# Mutating a minibinder against bacteriohemerythrin

The binder covers a mostly helical patch of bacteriohemerythrin from Bacillota, where leucine and valine side chains lie among lysines, an arginine and several acidic residues. It is a 68-residue minibinder that meets this surface with its first and third helices. A computed assessment of the interface, rather than any experiment, lies behind every effect on binding described here, and the structures are models too.

Target sequence: MIKWKDDYKVGIYEIDNQHRRLFEIAEDTYNLLKNEFILDKYDKIIELISELKDYAKYHFKSEEEYMEKIGYKRLLSHKVEHKDFIEKIDSIDIFKIDQNQEAYVTELLDFIVNWISNHILEKDKKIISE

Starting binder sequence: SREAERLLDELDDLLEELRQAVRRGDTRRASSIFNRIISKLMAFVRKNPTREARRIKELLFEELRKIL

Predicted structure:
């Protein structure tokens, strides 16, 4: 799983902290999922995935507010990408996850983290440099 | 979709031009740019009656309301 690294810093303190928090929630979920010594972990995994989804929505709102404040030219494109991602992750019924779906949960976490990583590197870093 | 990406690049550019025209009080240019935005959106929506097109339309009109 992709982890936070300093290369993801875009140079906006609050946004960088939020990006780091997204990777932290995902890593906590992954570590819990892989812990063979915890037997009733899937309720907590559902909580963490729900927190990850809610934090992503909060983060996108913060990012869009910053882009609007500075008059960022590519605001519409960013909003569309954010909305597309949120709709995709909201379509997933996480409350049906159980212990027989470890591979499914792993694929979901990888999808979320890979999407966020690529979005930061391809789009968010350009906010400061443009 | 790639067609949607190309549309969004064009709309981002046109929205910036519209913001500048409105700030200057250049109402003739602002009207021309607005008509181009609507024309490009409607052509895309007619060709692509999808959830993606509906999202673009909704978000575009939200931005237009802020500018005008």
């Amino acid at each position: 799983m992709i982890k936070w690294k300093d290369d993801y810093k875009v140079g906006i303190y609050e946004i960088d902290n939020q990006h780091r928090r997204l990777f932290e929630i995902a890593e906590d979920t992954y570590n819990l999922l892989k812990n063979e010594f915890i037997l009733d972990k899937y309720d907590k995994i559902i909580e963490l995935i729900s927190e990850l989804k809610d934090y992503a929505k909060y983060h996108f709102k913060s990012e869009e507010e910053y882009m609007e404040k500075i008059g960022y030219k590519r605001l519409l494109s960013h909003k569309v990408e954010h909305k597309d991602f949120i709709e995709k992750i909201d379509s997933i019924d996480i409350f049906k996850i159980d212990q027989n779906q470890e591979a499914y949960v792993t694929e979901l976490l990888d999808f979320i983290v890979n999407w966020i990583s690529n979005h930061i590197l391809e789009k968010d870093k350009k906010i400061i440099s443009e | 979709s790639r067609e949607a990406e190309r549309l969004l690049d064009e709309l981002d550019d046109l929205l910036e031009e519209l913001r500048q025209a409105v700030r200057r009080g250049d109402t003739r240019r602002a009207s021309s740019i607005f008509n181009r935005i609507i024309s490009k959106l409607m052509a895309f929506v007619r060709k692509n009656p999808t959830r993606e097109a509906r999202r673009i339309k909704e978000l575009l009109f939200e931005e237009l309301r802020k500018i005008l």

At the start, the binder's first helix lies along target residues Lys73, Arg74, Leu76 and Ser77 and reaches Val80. Its third helix runs from the target's Glu87, Asp84 and Lys83, past Val80 and Lys79, to Glu68. Each round mutates the working design, meaning the best design so far, and is compared with it.

## Round 1: arginine in place of Lys47

What happens when one positive side chain replaces another in the binder's second helix?

Prediction: Predicted affinity stays about the same. Neither lysine nor arginine makes lasting contact with the target from here, and the charge is preserved. The starting sequence remains the working design.

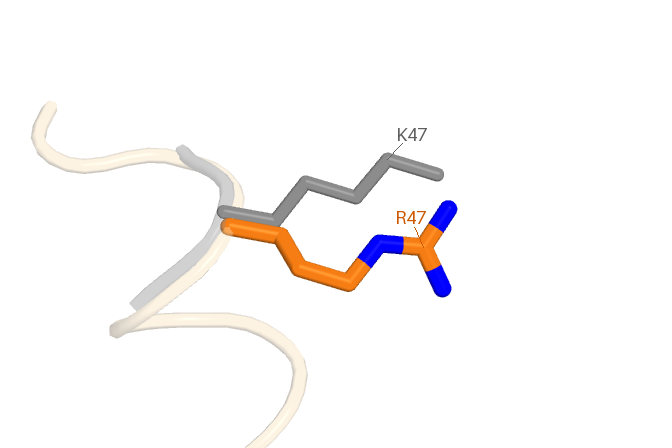
Arginine (new, orange) in place of Lys47 (old, gray), with no target residue, blue in these close-ups, near enough to appear. Each close-up shows one of several predicted models, with close polar atoms joined by dashes; the text counts only contacts that most of the models share.

## Round 2: phenylalanine in place of Met42

How does an aromatic ring at binder position 42 affect the complex?

Prediction: The modelled interaction is essentially unchanged. This second-helix position is off the interface with either side chain, so the ring finds no target surface to cover. Met42 stays.

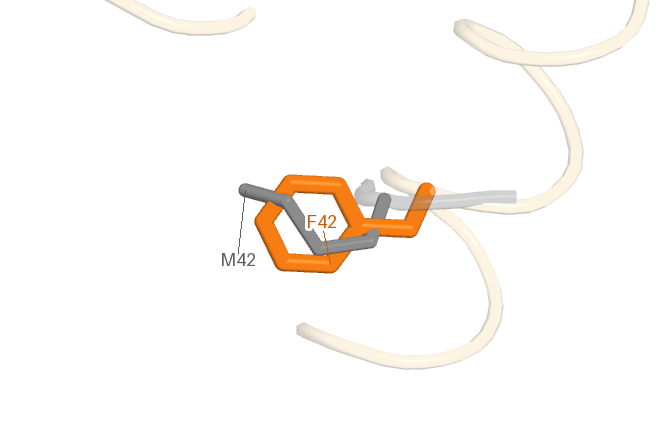
Phenylalanine in place of Met42, with no target residue close enough to show.

## Round 3: serine in place of Asp9, methionine in place of Glu52

What follows from removing a negative charge from each of the binder's two contact helices?

Prediction: The pair is predicted to stabilize the complex. In the third helix, Glu52 sits near the target's Asp84, negative beside negative, whereas uncharged methionine rests against that aspartate. In the first helix, Asp9 has a backbone hydrogen bond with the target's Arg74, while serine only grazes Arg74 and Ser77. Binder Asp12 also loses its hydrogen bond to the backbone of target Leu76.

Relief of charge repulsion is a plausible source of the gain, but neither mutation is tested alone. Both enter the working design.

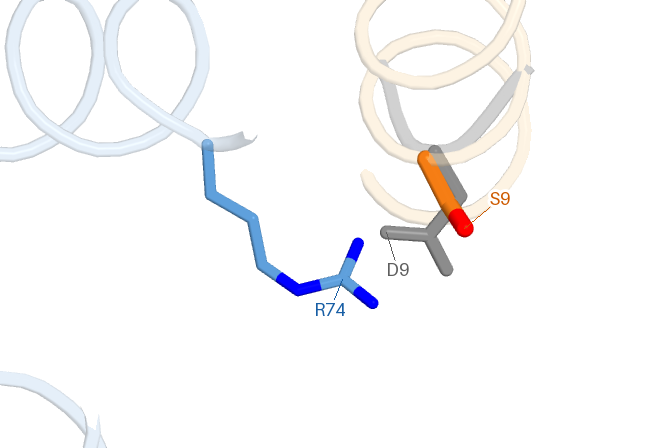
Serine in place of Asp9, beside the target's Arg74.

## Round 4: glutamate in place of Leu8

How does the first helix respond to an acid at position 8?

Prediction: Predicted affinity decreases sharply. Leu8 lies against the target's Leu76 and Val80. Glutamate leaves both, contacting Arg74 and hydrogen bonding to Ser77 as the binder shifts. Binder Glu5 and Arg51 gain salt bridges to target Arg74 and Asp84, respectively, but binder Asp12 loses its hold on Arg74 and Ser77. The new polar contacts apparently cannot replace the nonpolar packing, and Leu8 is kept.

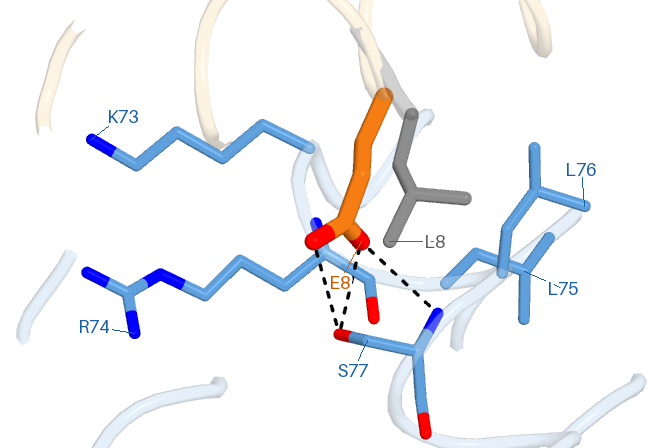
Glutamate in place of Leu8 near target residues Lys73 through Ser77, with the old binder laid onto the new pose.

## Round 5: arginine in place of Glu16

What does reversing the charge at position 16 of the first helix do?

Prediction: This variant is expected to be a weaker binder. Glu16 rests against the target's Lys73, which arginine hardly reaches. Binder Asp13 also loses its contact and salt bridge with Lys73, although Asp12 gains contacts with Lys73 and target Leu76, including a hydrogen bond to the latter's backbone. A positive side chain probably suits this lysine-bearing loop poorly. The working design keeps Glu16.

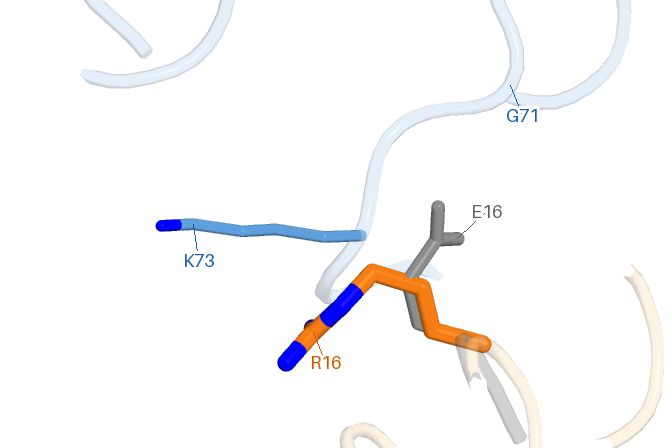
Arginine in place of Glu16, with the target's Gly71 and Lys73.

## Round 6: tryptophan in place of Asp13, methionine in place of Glu63

How does the binder fare with hydrophobic residues at these two acidic positions?

Prediction: The modelled interaction gets weaker. Asp13 in the first helix forms a salt bridge with target Lys73, while Glu63 in the third forms one with Lys79 and touches Leu75. Neither replacement keeps a lasting contact, and the binder adopts a different pose. Lost charge pairing may be responsible, but this round cannot divide the cost between the mutations. Both are dropped.

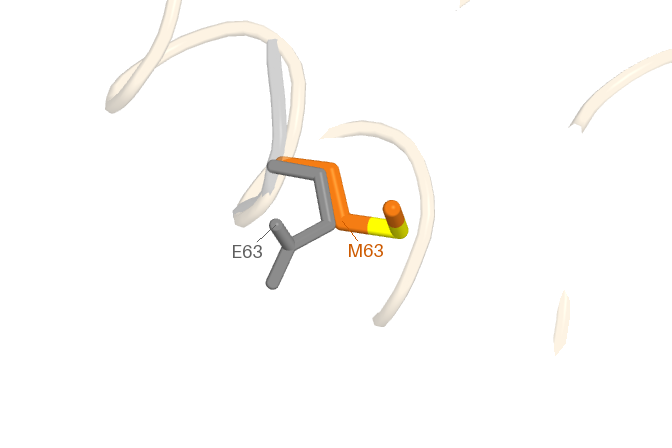
Methionine in place of Glu63, with the old binder laid onto the new pose and no target residue near enough to draw.

## Round 7: isoleucine in place of Arg51

What is the effect of a branched, nonpolar residue at position 51 in the third helix?

Prediction: There is little change in predicted affinity. Arg51 only brushes the target's Glu87, and isoleucine does the same. In this design the position seems too peripheral for its chemistry to count for much. Arg51 stays.

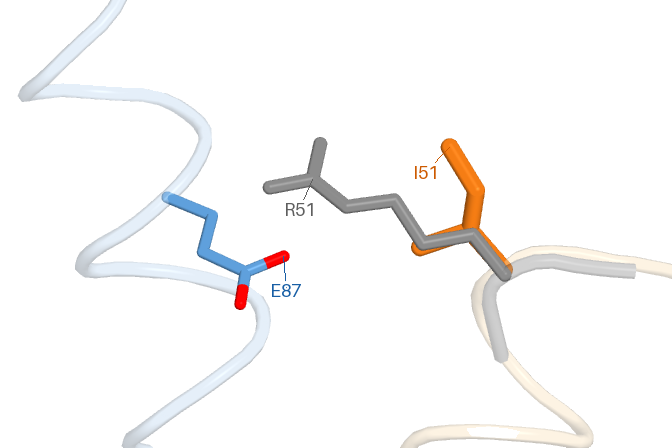
Isoleucine in place of Arg51, near the target's Glu87.

## Round 8: isoleucine in place of Leu60

What happens when this third-helix leucine is exchanged for its isomer?

Prediction: The mutation is predicted to destabilize the complex severely. Leu60 meets the target's Leu76, but with isoleucine the binder cannot be placed reliably, so there are no new contacts to interpret. Isoleucine branches closer to the backbone and is less favorable in helices, which might disturb the helix or its packing. Leu60 is retained.

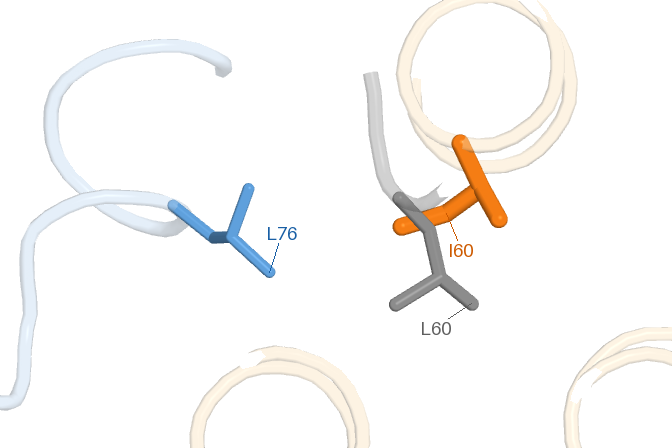
Isoleucine in place of Leu60, with the target's Leu76.

## Round 9: asparagine in place of Leu11

How does an amide of roughly leucine's size perform at position 11?

Prediction: A much weaker binder is expected. Leu11, in the first helix, is another of the leucines around the target's Leu76. With asparagine, the model finds no dependable binding arrangement. A polar group is probably costly in this greasy cluster, where it would shed water with few hydrogen bonding partners available. Leu11 remains.

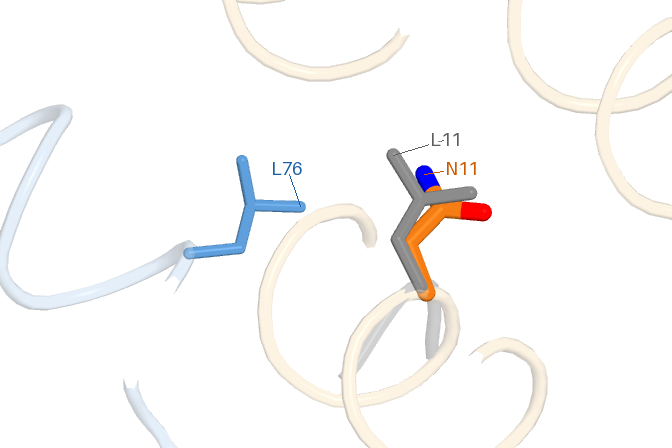
Asparagine in place of Leu11, with the target's Leu76.

## Round 10: lysine in place of Leu8

What does a long, positive side chain do at binder position 8?

Prediction: The modelled interaction gets far weaker. Lysine still touches the target's Val80 and adds contact and a backbone hydrogen bond with Ser77, but it gives up Leu76. Binder Glu5 and Glu63 end up near the target's like-charged Glu81 and Glu68, respectively, and binder Lys66 no longer rests against Glu68.

Both charges tried at position 8 lose the Leu76 contact, which suggests a need for nonpolar packing here. Leu8 stays.

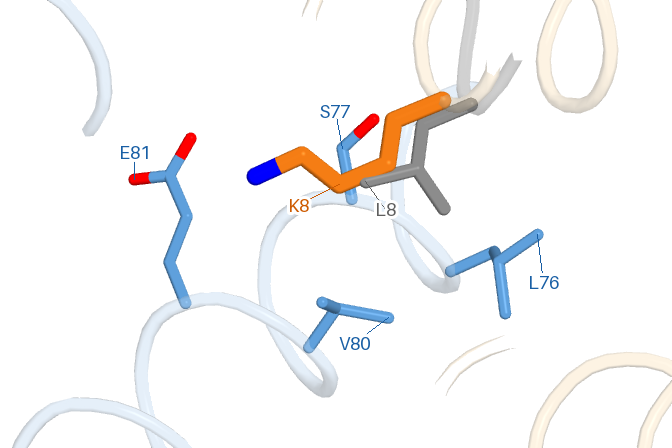
Lysine in place of Leu8, with the target's Leu76, Ser77, Val80 and Glu81.

## Round 11: glutamate in place of Val45

What comes of adding a negative charge to the binder's second helix?

Prediction: Predicted affinity increases. Neither valine nor glutamate has a lasting contact with the target, and the only gain is elsewhere, where binder Leu8 now also meets target Ser77. The contacts do not really explain the result, though an indirect effect on the binder's shape or charge is possible. Glu45 joins the working design.

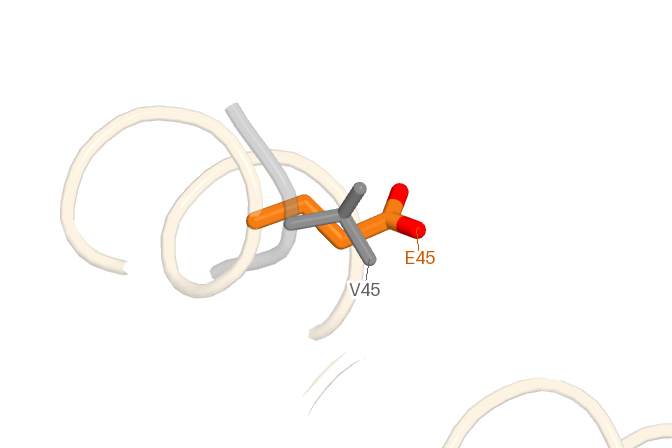
Glutamate in place of Val45, with no target residue within drawing range.

## Round 12: asparagine in place of Glu63

How does a shorter, neutral side chain behave at position 63?

Prediction: The change is predicted to destabilize the complex. Glu63 lies against the target's Leu75 and pairs with Lys79, whereas asparagine only skims Leu75, Leu76 and Lys79. Binder Leu8 also loses its contact with target Ser77. Asparagine seems to lack the reach and charge needed for the salt bridge, so Glu63 is kept.

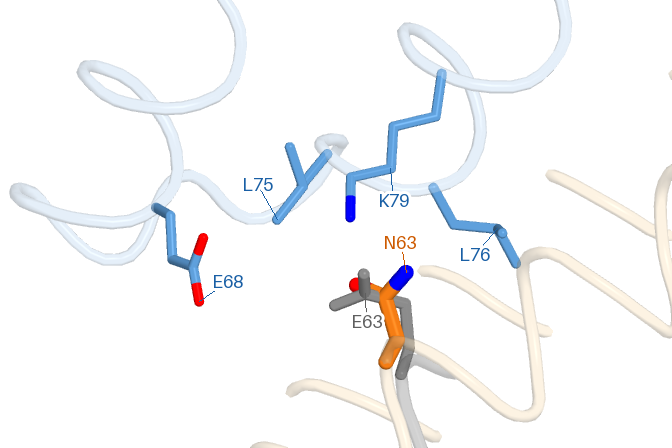
Asparagine in place of Glu63, with the target's Glu68, Leu75, Leu76 and Lys79.

## Round 13: lysine in place of Glu63

What if position 63 carries a positive charge?

Prediction: Predicted affinity decreases steeply. The mutation removes the acidic partner of the target's Lys79, and no trustworthy pose emerges. Repulsion between the lysines is a likely cause. The series is consistent with a preference for negative charge here, since neutral asparagine costs something and lysine costs more. Glu63 remains.

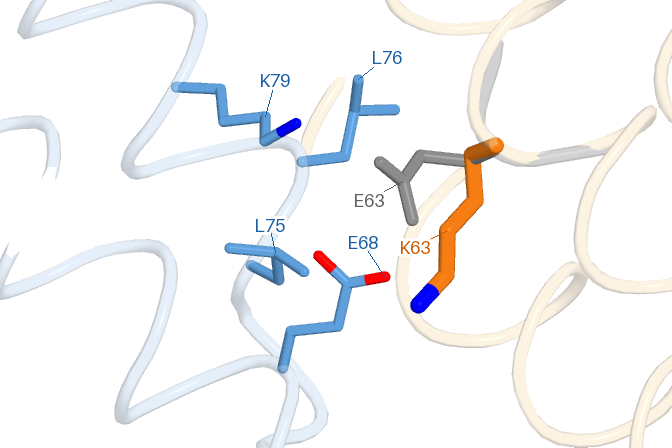
Lysine in place of Glu63, with the target's Glu68, Leu75, Leu76 and Lys79.

## Round 14: isoleucine in place of Arg55

What happens when this salt-bridging arginine in the third helix becomes nonpolar?

Prediction: The variant is expected to be a stronger binder. Arg55 touches the target's Lys83 and Asp84 and forms salt bridges with Asp84 and Glu87. Isoleucine fits against all of these and against Val80 as well. Binder Arg51 now pairs with Asp84, despite coming near the target's positive Lys88, and binder Arg54 pairs with Glu87.

The gain probably comes from extending the nonpolar contact while neighboring arginines take over the charge pairing. Ile55 is carried forward.

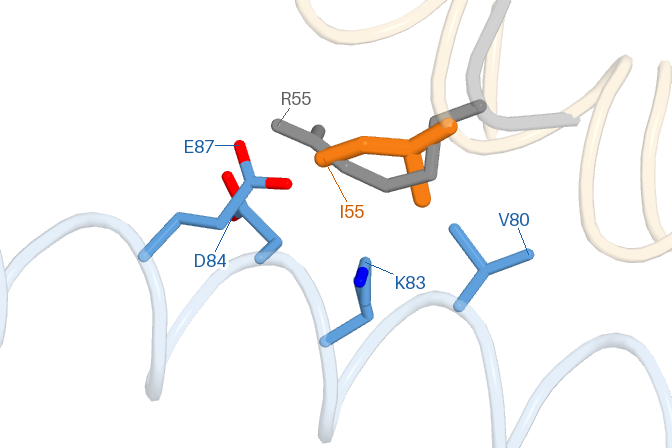
Isoleucine in place of Arg55, with the target's Val80, Lys83, Asp84 and Glu87.

## Round 15: tyrosine in place of Phe44, arginine in place of Lys57

How do conservative mutations in the second and third helices affect the complex?

Prediction: The modelled interaction holds about level. Neither position engages the target consistently, before or after, and the replacements preserve the aromatic ring and the positive charge. Neither is adopted.

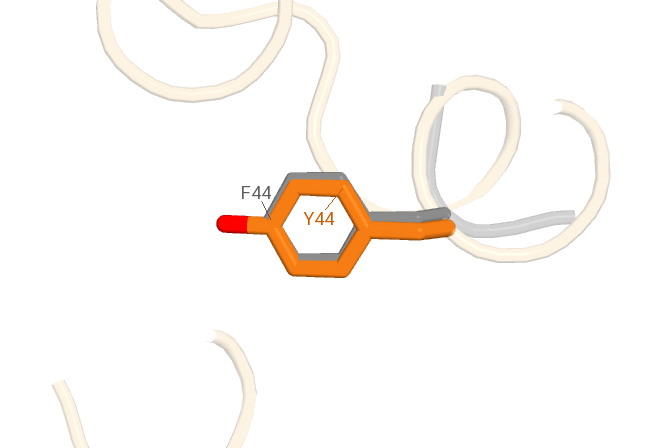
Tyrosine in place of Phe44, with no target residue close enough to appear.

## Round 16: phenylalanine in place of Ile55, valine in place of Leu60

What results from enlarging one hydrophobic residue in the third helix and shrinking another?

Prediction: Together they are predicted to destabilize the complex greatly. Phenylalanine keeps Ile55's contacts with target Val80 and Lys83 but loses Asp84 and Glu87. Valine sits against target Leu76, which Leu60 by now only grazes. Binder Leu59 also gains contact with Leu76, while Leu15 loses it, and Arg51 parts from both target Asp84 and Lys88.

Valine branches near the backbone, like the isoleucine of round 8, so position 60 may dislike that shape. The phenylalanine could also be responsible, and both mutations are discarded.

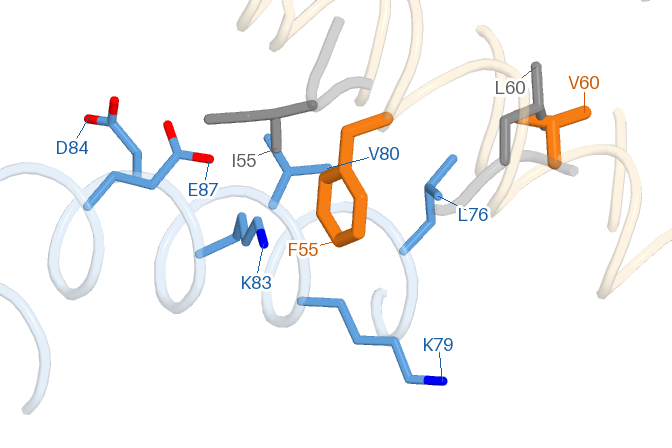
Phenylalanine in place of Ile55 and valine in place of Leu60, with the target's Leu76, Lys79, Val80, Lys83, Asp84 and Glu87.

## Round 17: phenylalanine in place of Asp13

What does an aromatic residue at position 13 do on its own?

Prediction: Predicted affinity hardly moves. Asp13 touches the target's Lys73 and forms a salt bridge with it, while phenylalanine makes no lasting contact. That bridge therefore seems dispensable. This hints that the losses in rounds 5 and 6 owe more to positions 16 and 63, though the backgrounds differ and tryptophan is never tested alone. Asp13 stays.

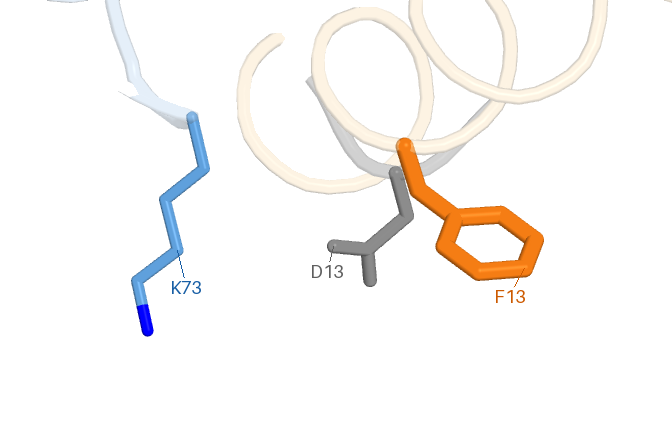
Phenylalanine in place of Asp13, with the target's Lys73.

## The resulting design

The best design overall is the one from round 14, with serine in place of Asp9, glutamate in place of Val45, methionine in place of Glu52 and isoleucine in place of Arg55. Its predicted affinity is far higher than that of the starting binder, and its interface is modelled with confidence.

Final binder sequence: SREAERLLSELDDLLEELRQAVRRGDTRRASSIFNRIISKLMAFERKNPTRMARIIKELLFEELRKIL

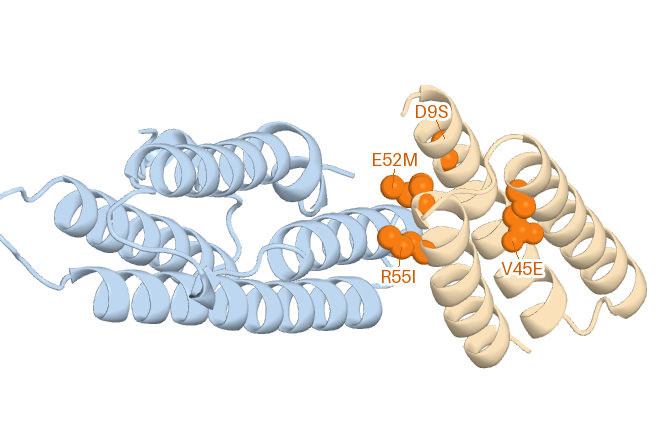
The whole final complex, with the target in pale blue, the binder in pale orange and the side chains that differ from the start as orange spheres.

## What this target wants from a binder

The predictions favor a nonpolar center over the target's Leu76 and Val80. Binder Leu8, Leu11 and Leu15 surround Leu76, while Leu8, Met52, Ile55, Ile56 and Leu59 cover Val80. Of these, Leu8, Leu11 and Ile55 have direct support from single mutations. Leucine is also preferred at position 60, even though its own contact with the target becomes slight.

Around that center, the predictions favor an acid at binder position 63 to pair with target Lys79, and glutamate over arginine at position 16 near Lys73. Binder Arg51 and Arg54 pair with the target's Asp84 and Glu87, Asp12 hydrogen bonds to Ser77, and Lys66 pairs with Glu68, although the individual value of these contacts is untested. Glu45 is favored for unclear reasons, and Ser9 and Met52 are supported only as a pair.

The predictions argue against charge at binder position 8, a polar residue at 11, positive charge at 16 or 63, and side chains that branch near the backbone at 60.